# Design review: a nanobody against a RelE/ParE family toxin

The target is a type II toxin-antitoxin system toxin of the RelE/ParE family, from the PVC group of bacteria; the sequence used may be one domain of it. Toxins of this kind are normally held in check by a partner antitoxin. No measured binding data were used here: structures and outcomes alike are computed.

Target sequence: MKLQILKSARDDLIEGFHFYEESRAGLGDYFISSLYSDIESLRILGGIHRRVYRNFYRALSKRFPFGIYYSMEGDVVVVRAVVDCRRAPSWIRDHLGKA

The site combines helical residues (Arg10, Phe17, His18, Leu27, Asp29, Tyr30, Ile32, Ser33 and Tyr36) with a short loop, Arg24 to Gly26. It therefore offers greasy and aromatic surface, an acidic residue at Asp29, and basic residues at Arg10 and Arg24.

The binder is a nanobody, numbered sequentially along the chain shown rather than by an antibody scheme.

Starting nanobody: DVQLVESGGGLVQAGGSLRLSCAASGFTFSSYSMYWGRQAPGKGREWVSGIIRIGGLIAYASSVKGRFTISRDNAKNTLYLQMNNLKPEDTALYYCVKPKEPVTSPADTGEENLYWGQGTQVTVSS

In its modelled complex, CDR2 covered the helices: Ile52 lay against Phe17 and Ile32, Ile54 against Ile32, Ser33 and Tyr36, and Leu57 against Arg10 and Ile32. CDR1 contributed a hydrogen bond from Ser33 to the target's Asp29. CDR3 held the loop through Thr109, Gly110 and Glu112, the last in a salt bridge with Arg24. Framework Trp47 sat on Phe17 and His18. This nanobody was the first lead.

## 1. Leu114Val

Binding to the target was examined for the Leu114Val variant, and the predicted result was a large loss relative to the current lead. Leu114, late in CDR3, made only slight contact with the target's Ala25. The valine variant's interface could not be modelled with confidence, so its contacts are unknown. Valine is smaller but equally nonpolar, and so slight a contact does not explain so large a drop. The starting nanobody remained the lead.

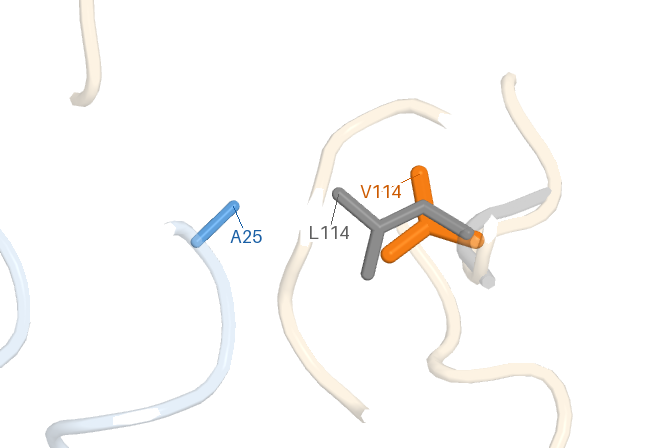
Leu114Val laid onto the earlier design's pose, with the old side chain in gray, the new one in orange and the target's Ala25 in blue. Dashes in these pictures mark polar contacts in a single prediction; the text goes by what most predictions agree on, which may be fewer bonds.

## 2. Ile54Tyr

Flagging Ile54Tyr: probably looser than the current lead, by a plain margin. In CDR2, Ile54 rested on the target's Ile32, Ser33 and Tyr36. No reliable arrangement emerged for Tyr54, so whether it kept any of those contacts is unclear. The likely problem is size, since a bulky aromatic ring replaced a compact aliphatic chain. The lead was unchanged.

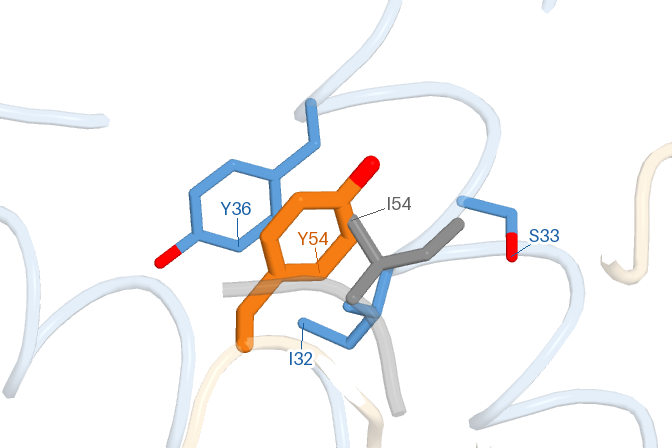
Ile54Tyr beside the target's Ile32, Ser33 and Tyr36.

## 3. Ala107Glu/Thr109Val

For the Ala107Glu/Thr109Val design, the logged outcome was a binder likely looser than the current lead, again plainly so. Both mutations were in CDR3. Ala107 had no steady contact with the target, whereas Thr109 hydrogen-bonded to Arg24 through both its backbone and its side chain and also touched Gly26 and Leu27. The new contacts could not be predicted reliably. Valine nearly matches threonine in size but has no hydroxyl, so losing the side-chain hydrogen bond may have contributed. The effect of Glu107 cannot be separated from it. The starting nanobody stayed in place.

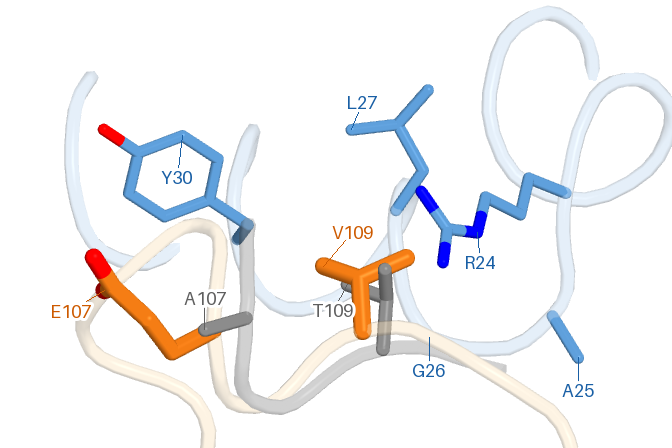
Thr109Val and Ala107Glu, with the target's Arg24, Ala25, Gly26, Leu27 and Tyr30.

## 4. Ser105Phe

Ser105Phe in the binder, when compared with the current lead, produced much looser predicted binding. Ser105 in CDR3 made no more than marginal contact with the target's Tyr30. The model gave no dependable placement for Phe105. An aromatic chain might have been expected to suit Tyr30, but phenylalanine is far larger than serine, and a lack of room is the simplest inference. The lead did not change.

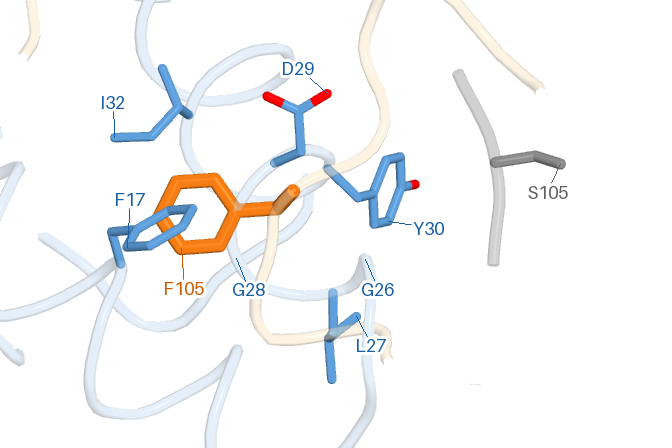
Ser105Phe laid onto the earlier design's pose, near target residues including Phe17, Asp29, Tyr30 and Ile32.

## 5. Gly110Leu

Gly110Leu was predicted to leave the binder's hold on the target far looser than in the current lead. Gly110, in CDR3, paired with the target's Ala25 through a hydrogen bond between the two backbones. With leucine there, the interface was no longer modelled with confidence. Leucine does not remove the backbone groups, so the likelier trouble is the bulk of a side chain where glycine has none. The starting nanobody was still the lead.

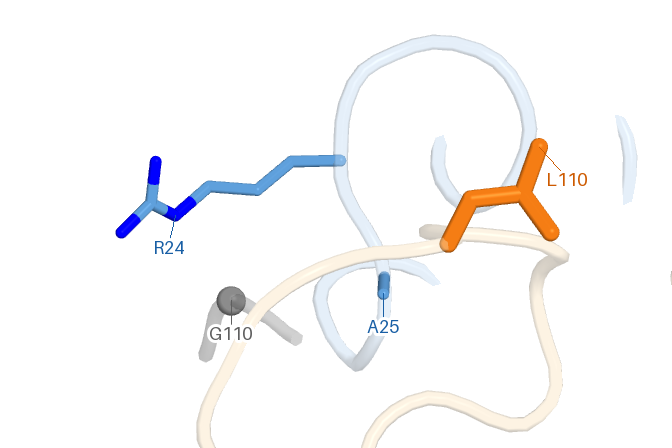
Gly110Leu laid onto the earlier design's pose, with the target's Arg24 and Ala25.

## 6. Ile54Val

Binding to the target was examined for the Ile54Val variant, and the predicted result was a plain gain over the current lead. Val54 touched the same three target residues as Ile54 had: Ile32, Ser33 and Tyr36. The contact list therefore does not show where the gain came from. Valine is slightly smaller and still nonpolar, so a better fit in the same place is a reasonable inference. Ile54Val became the current lead.

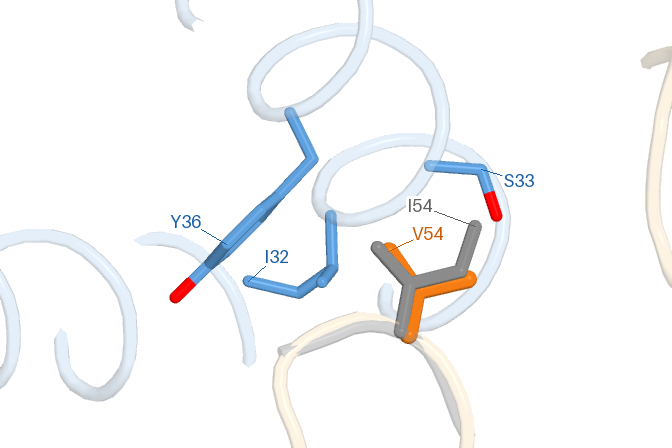
Ile54Val against the target's Ile32, Ser33 and Tyr36.

## 7. Ser105Phe/Gly110Asp

Flagging Ser105Phe/Gly110Asp: probably much looser than the current lead. Ser105 still had only marginal contact with Tyr30, and Gly110 still shared its backbone hydrogen bond with Ala25. Neither replacement could be placed reliably. Phe105 had also done badly alone in the starting nanobody, which makes its bulk a likely contributor, but this pair does not show what Asp110 did. The lead kept Ser105 and Gly110.

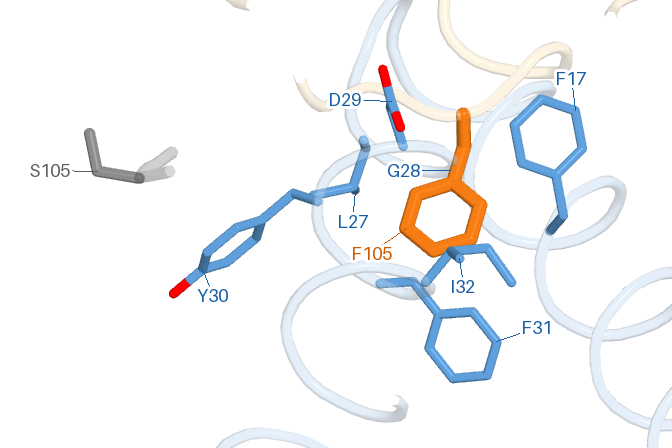
Ser105Phe laid onto the earlier design's pose, near target residues including Phe17, Asp29, Tyr30 and Ile32.

## 8. Val54Ile/Pro99Tyr

For Val54Ile/Pro99Tyr, the logged outcome was a binder likely on par with the current lead. Ile54 regained its place on Ile32, Ser33 and Tyr36. In CDR3, Pro99 had only grazed Asp29, while Tyr99 lay against Ala25 and Gly26 and hydrogen-bonded to Glu21 and to the backbone of Gly26. Val103 lost its contact with Asp29. Since isoleucine at 54 had earlier ranked below valine, Tyr99 may have offset that cost, though the pair does not prove it. The lead kept Val54 and Pro99.

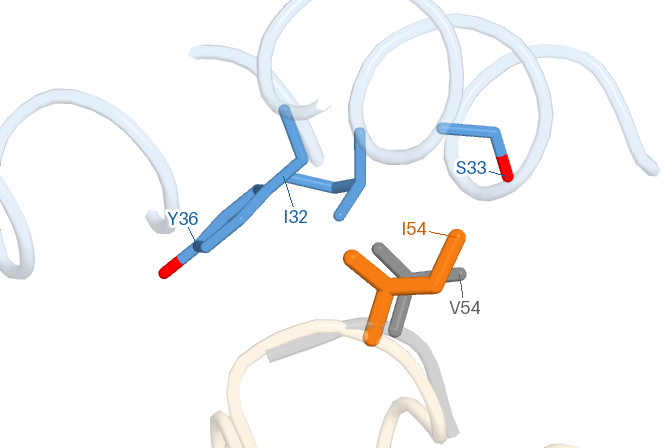
Val54Ile, one of this design's two mutations, with the target's Ile32, Ser33 and Tyr36.

## 9. Val54Gln/Gly110Ala

Val54Gln/Gly110Ala in the binder, when compared with the current lead, produced much looser predicted binding. Val54 had been seated on Ile32, Ser33 and Tyr36, and Gly110 had been bonded to Ala25 backbone to backbone. The model did not settle on a trustworthy interface for the pair. Glutamine's polar chain is a poor match for the nonpolar part of that CDR2 contact, but Ala110 could equally have done harm. The lead stood.

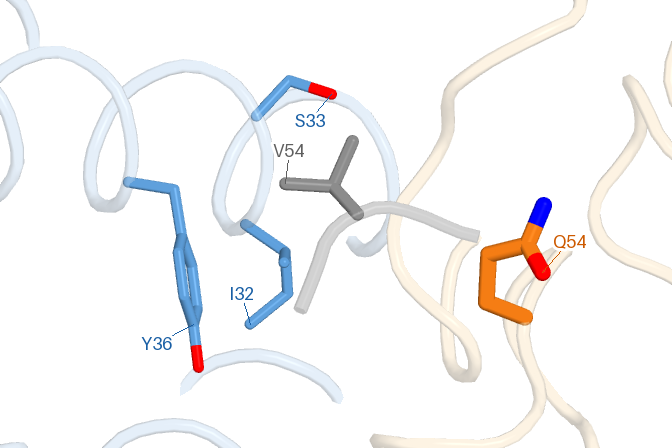
Val54Gln laid onto the earlier design's pose, with the target's Ile32, Ser33 and Tyr36.

## 10. Ser33Asn

Ser33Asn was predicted to leave the binder's hold on the target far looser than in the current lead. The binder's Ser33, in CDR1, hydrogen-bonded to the target's Asp29. How Asn33 would sit there was not confidently predicted. Asparagine can also form hydrogen bonds, so polarity alone does not account for the loss; its larger size may. The lead retained Ser33.

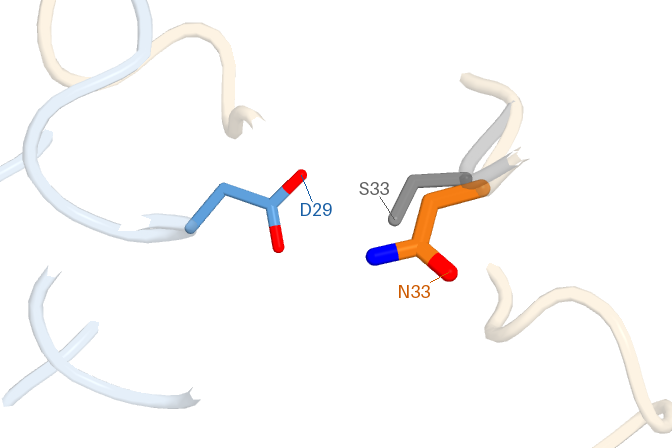
Ser33Asn laid onto the earlier design's pose, beside the target's Asp29.

## 11. Leu57Tyr

Binding to the target was examined for the Leu57Tyr variant, and the predicted result was a plain loss relative to the current lead. Leu57, in CDR2, had covered Arg10 and Ile32. Tyr57 instead reached Leu13, Ile14, Ile32 and Tyr36, with a hydrogen bond to Tyr36. Elsewhere, Trp47 left Phe17 and His18 for Glu21 and Ala25, Ile52 gained Asp29, and Val54 lost the target's Ser33. The larger side chain may have gained local contacts at the expense of its neighbors. The lead kept Leu57.

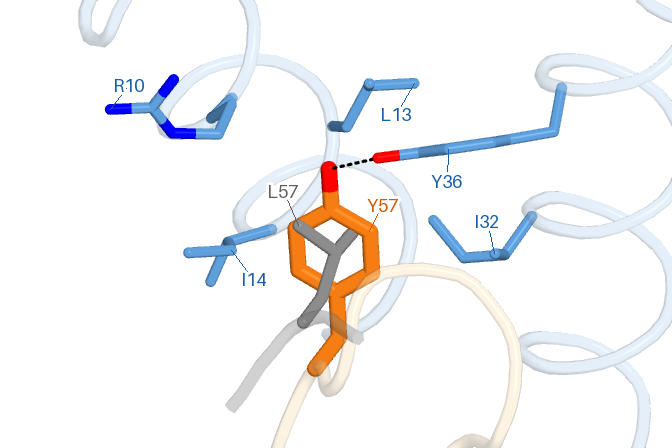
Leu57Tyr among the target's Arg10, Leu13, Ile14, Ile32 and Tyr36.

## 12. Ile52Leu

Flagging Ile52Leu: probably tighter than the current lead, by a plain margin. Leu52, in CDR2, met Phe17 and Ile32 just as Ile52 had. The changes lay nearby: Arg53 gained a hydrogen bond to the target's Ser33, and the backbone of Val103 gained another to the same residue. Leucine is as nonpolar as isoleucine but differently branched, so a small shift in fit may have allowed these bonds. Ile52Leu joined Ile54Val in the current lead.

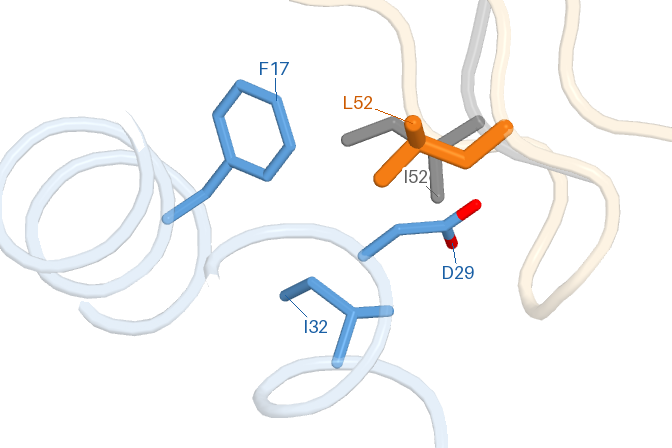
Ile52Leu with the target's Phe17, Asp29 and Ile32.

## 13. Leu57Ile/Pro99Phe

For Leu57Ile/Pro99Phe, the logged outcome was a binder likely tighter than the current lead, again plainly so. Ile57 kept the contacts with Ile32 and Tyr36 but gave up Arg10. Phe99 settled on Ala25 and Gly26, where Pro99 had only brushed Asp29. Leu52 also gained Asp29, while Val54 lost Ile32 and Val103 lost its backbone hydrogen bond to the target's Ser33. The new aromatic contact with the loop is a plausible source of the gain, but the two mutations were not separated. Both entered the current lead.

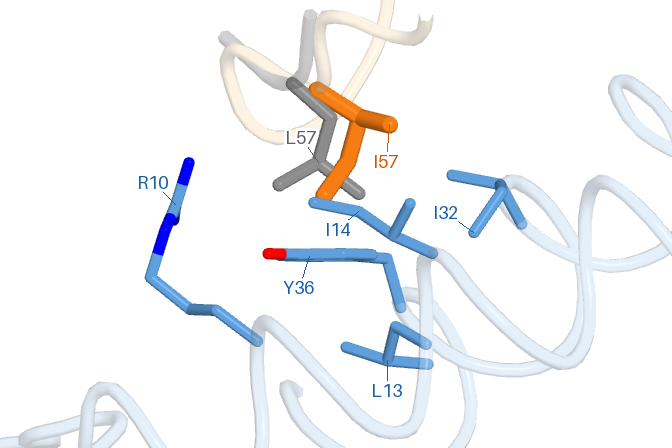
Leu57Ile, one of this design's two mutations, with the target's Arg10, Leu13, Ile14, Ile32 and Tyr36.

## 14. Phe99Arg

Phe99Arg in the binder, when compared with the current lead, produced much looser predicted binding. Phe99 had rested on Ala25 and Gly26; Arg99 kept only Gly26. Val54 regained Ile32 and Thr109 gained Leu27, so the contact changes do not fully explain the size of the loss. Replacing a nonpolar aromatic ring with a charged chain may be part of it. The lead kept Phe99.

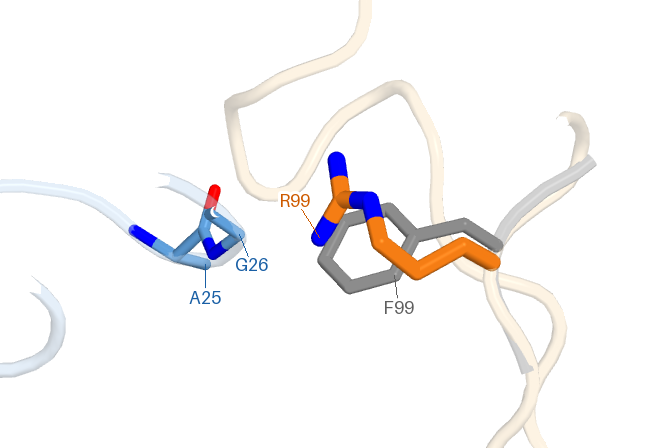
Phe99Arg at the target's Ala25 and Gly26.

## 15. Ile57Asp

Ile57Asp was predicted to leave the binder's hold on the target far looser than in the current lead. Ile57 had been lying on Ile32 and Tyr36. Asp57 could not be positioned with confidence. Putting a negative charge where a nonpolar chain had met a largely nonpolar surface is the probable fault. The lead kept Ile57.

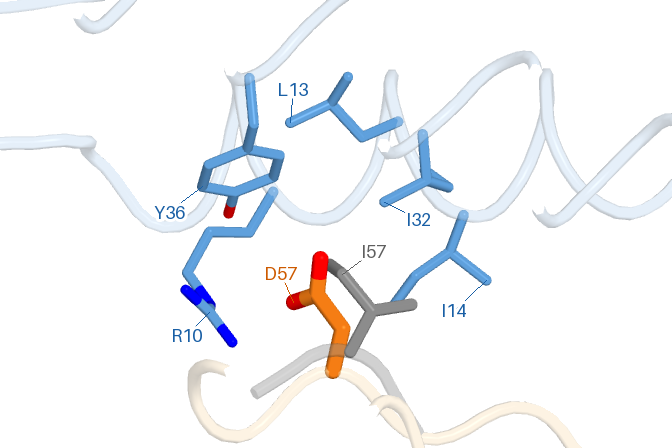
Ile57Asp laid onto the earlier design's pose, near the target's Arg10, Leu13, Ile14, Ile32 and Tyr36.

## 16. Gly56Phe/Thr109Arg

Binding to the target was examined for the Gly56Phe/Thr109Arg variant, and the predicted result was a large loss relative to the current lead. Gly56, in CDR2, had no steady contact with the target. Thr109 had its two hydrogen bonds to Arg24 and also touched Gly26. No firm contacts could be assigned to either replacement. Arg109 would bring a positive charge toward the target's own Arg24, a likely source of repulsion, though Phe56 may share the blame. The lead was left as it was.

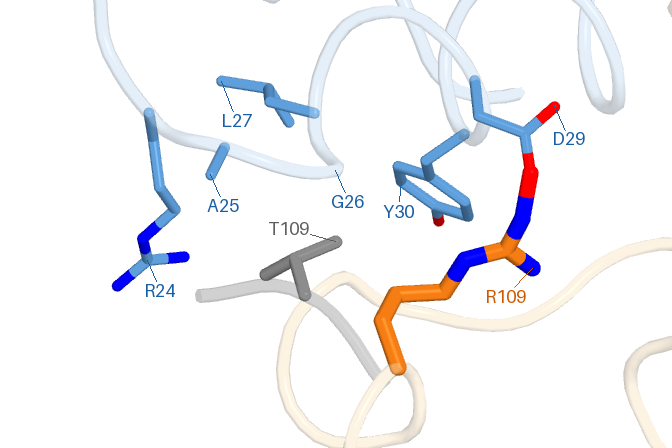
Thr109Arg, one of this design's two mutations, near target residues including Arg24, Ala25 and Gly26.

## 17. Ile57Leu/Val103Ile

Flagging Ile57Leu/Val103Ile: probably indistinguishable from the current lead. Leu57 kept Ile32 and Tyr36 and added Ile14. Ile103, in CDR3, kept Asp29 and Tyr30 and added Gly26. These extra contacts brought no predicted advantage, perhaps because the swaps exchanged one nonpolar chain for another of similar character. The lead kept Ile57 and Val103.

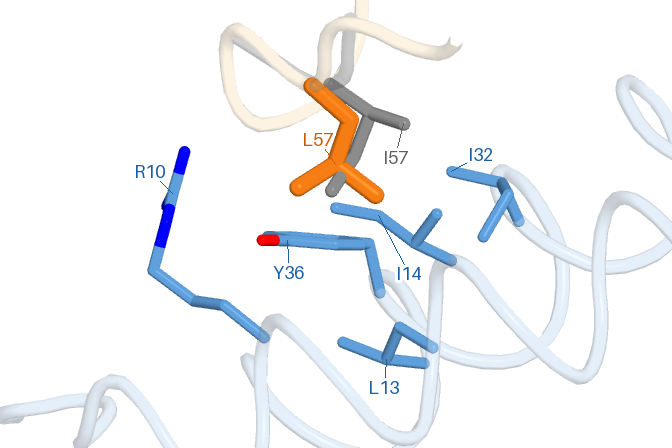
Ile57Leu, one of this design's two mutations, with the target's Arg10, Leu13, Ile14, Ile32 and Tyr36.

## The final design

The best design overall was the lead from Leu57Ile/Pro99Phe, carrying Ile52Leu, Ile54Val, Leu57Ile and Pro99Phe. It was predicted to bind far better than the starting nanobody, and its interface was modelled with confidence.

Final nanobody: DVQLVESGGGLVQAGGSLRLSCAASGFTFSSYSMYWGRQAPGKGREWVSGILRVGGIIAYASSVKGRFTISRDNAKNTLYLQMNNLKPEDTALYYCVKFKEPVTSPADTGEENLYWGQGTQVTVSS

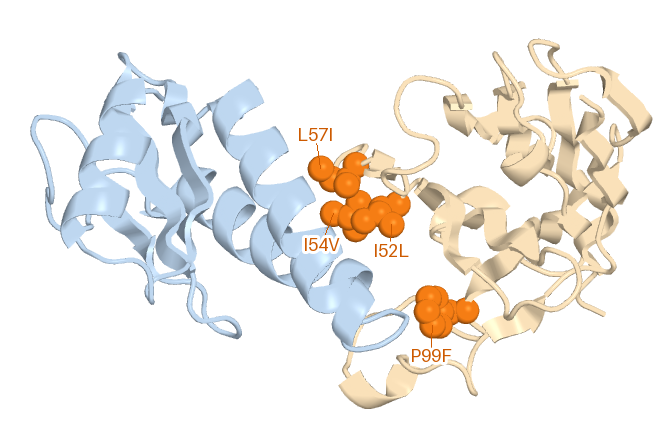
The whole final complex, with the target in pale blue, the binder in pale orange and the side chains that differ from the start as orange spheres.

## What this target wants from a binder

The predictions favor a compact, nonpolar CDR2 against the helices. Leucine did better than isoleucine at 52, and valine better than isoleucine at 54, where tyrosine lost ground. Position 57 favors leucine or isoleucine over tyrosine or aspartate. Glutamine at 54 also looks unwise, though it was tried only alongside Gly110Ala.

On the Arg24 to Gly26 loop, an aromatic residue at 99 looks favorable and arginine does not, although both aromatic versions arrived with a second mutation. Thr109 is best kept for its hydrogen bonds to Arg24; valine and arginine both accompanied losses, each in a pair. Gly110 is best left as glycine: leucine alone was much worse, and aspartate and alanine appeared only in losing pairs.

Ser33 in CDR1 should stay small and able to hydrogen-bond to Asp29. Phenylalanine at 105 is best avoided, and Leu114 is best kept even though its contacts do not explain why. Trp47, Ala59, Tyr60, Pro106 and Glu112 also touch the target in the final model, with Glu112 pairing its charge with Arg24. None of them was varied, so their importance is inferred from contacts alone.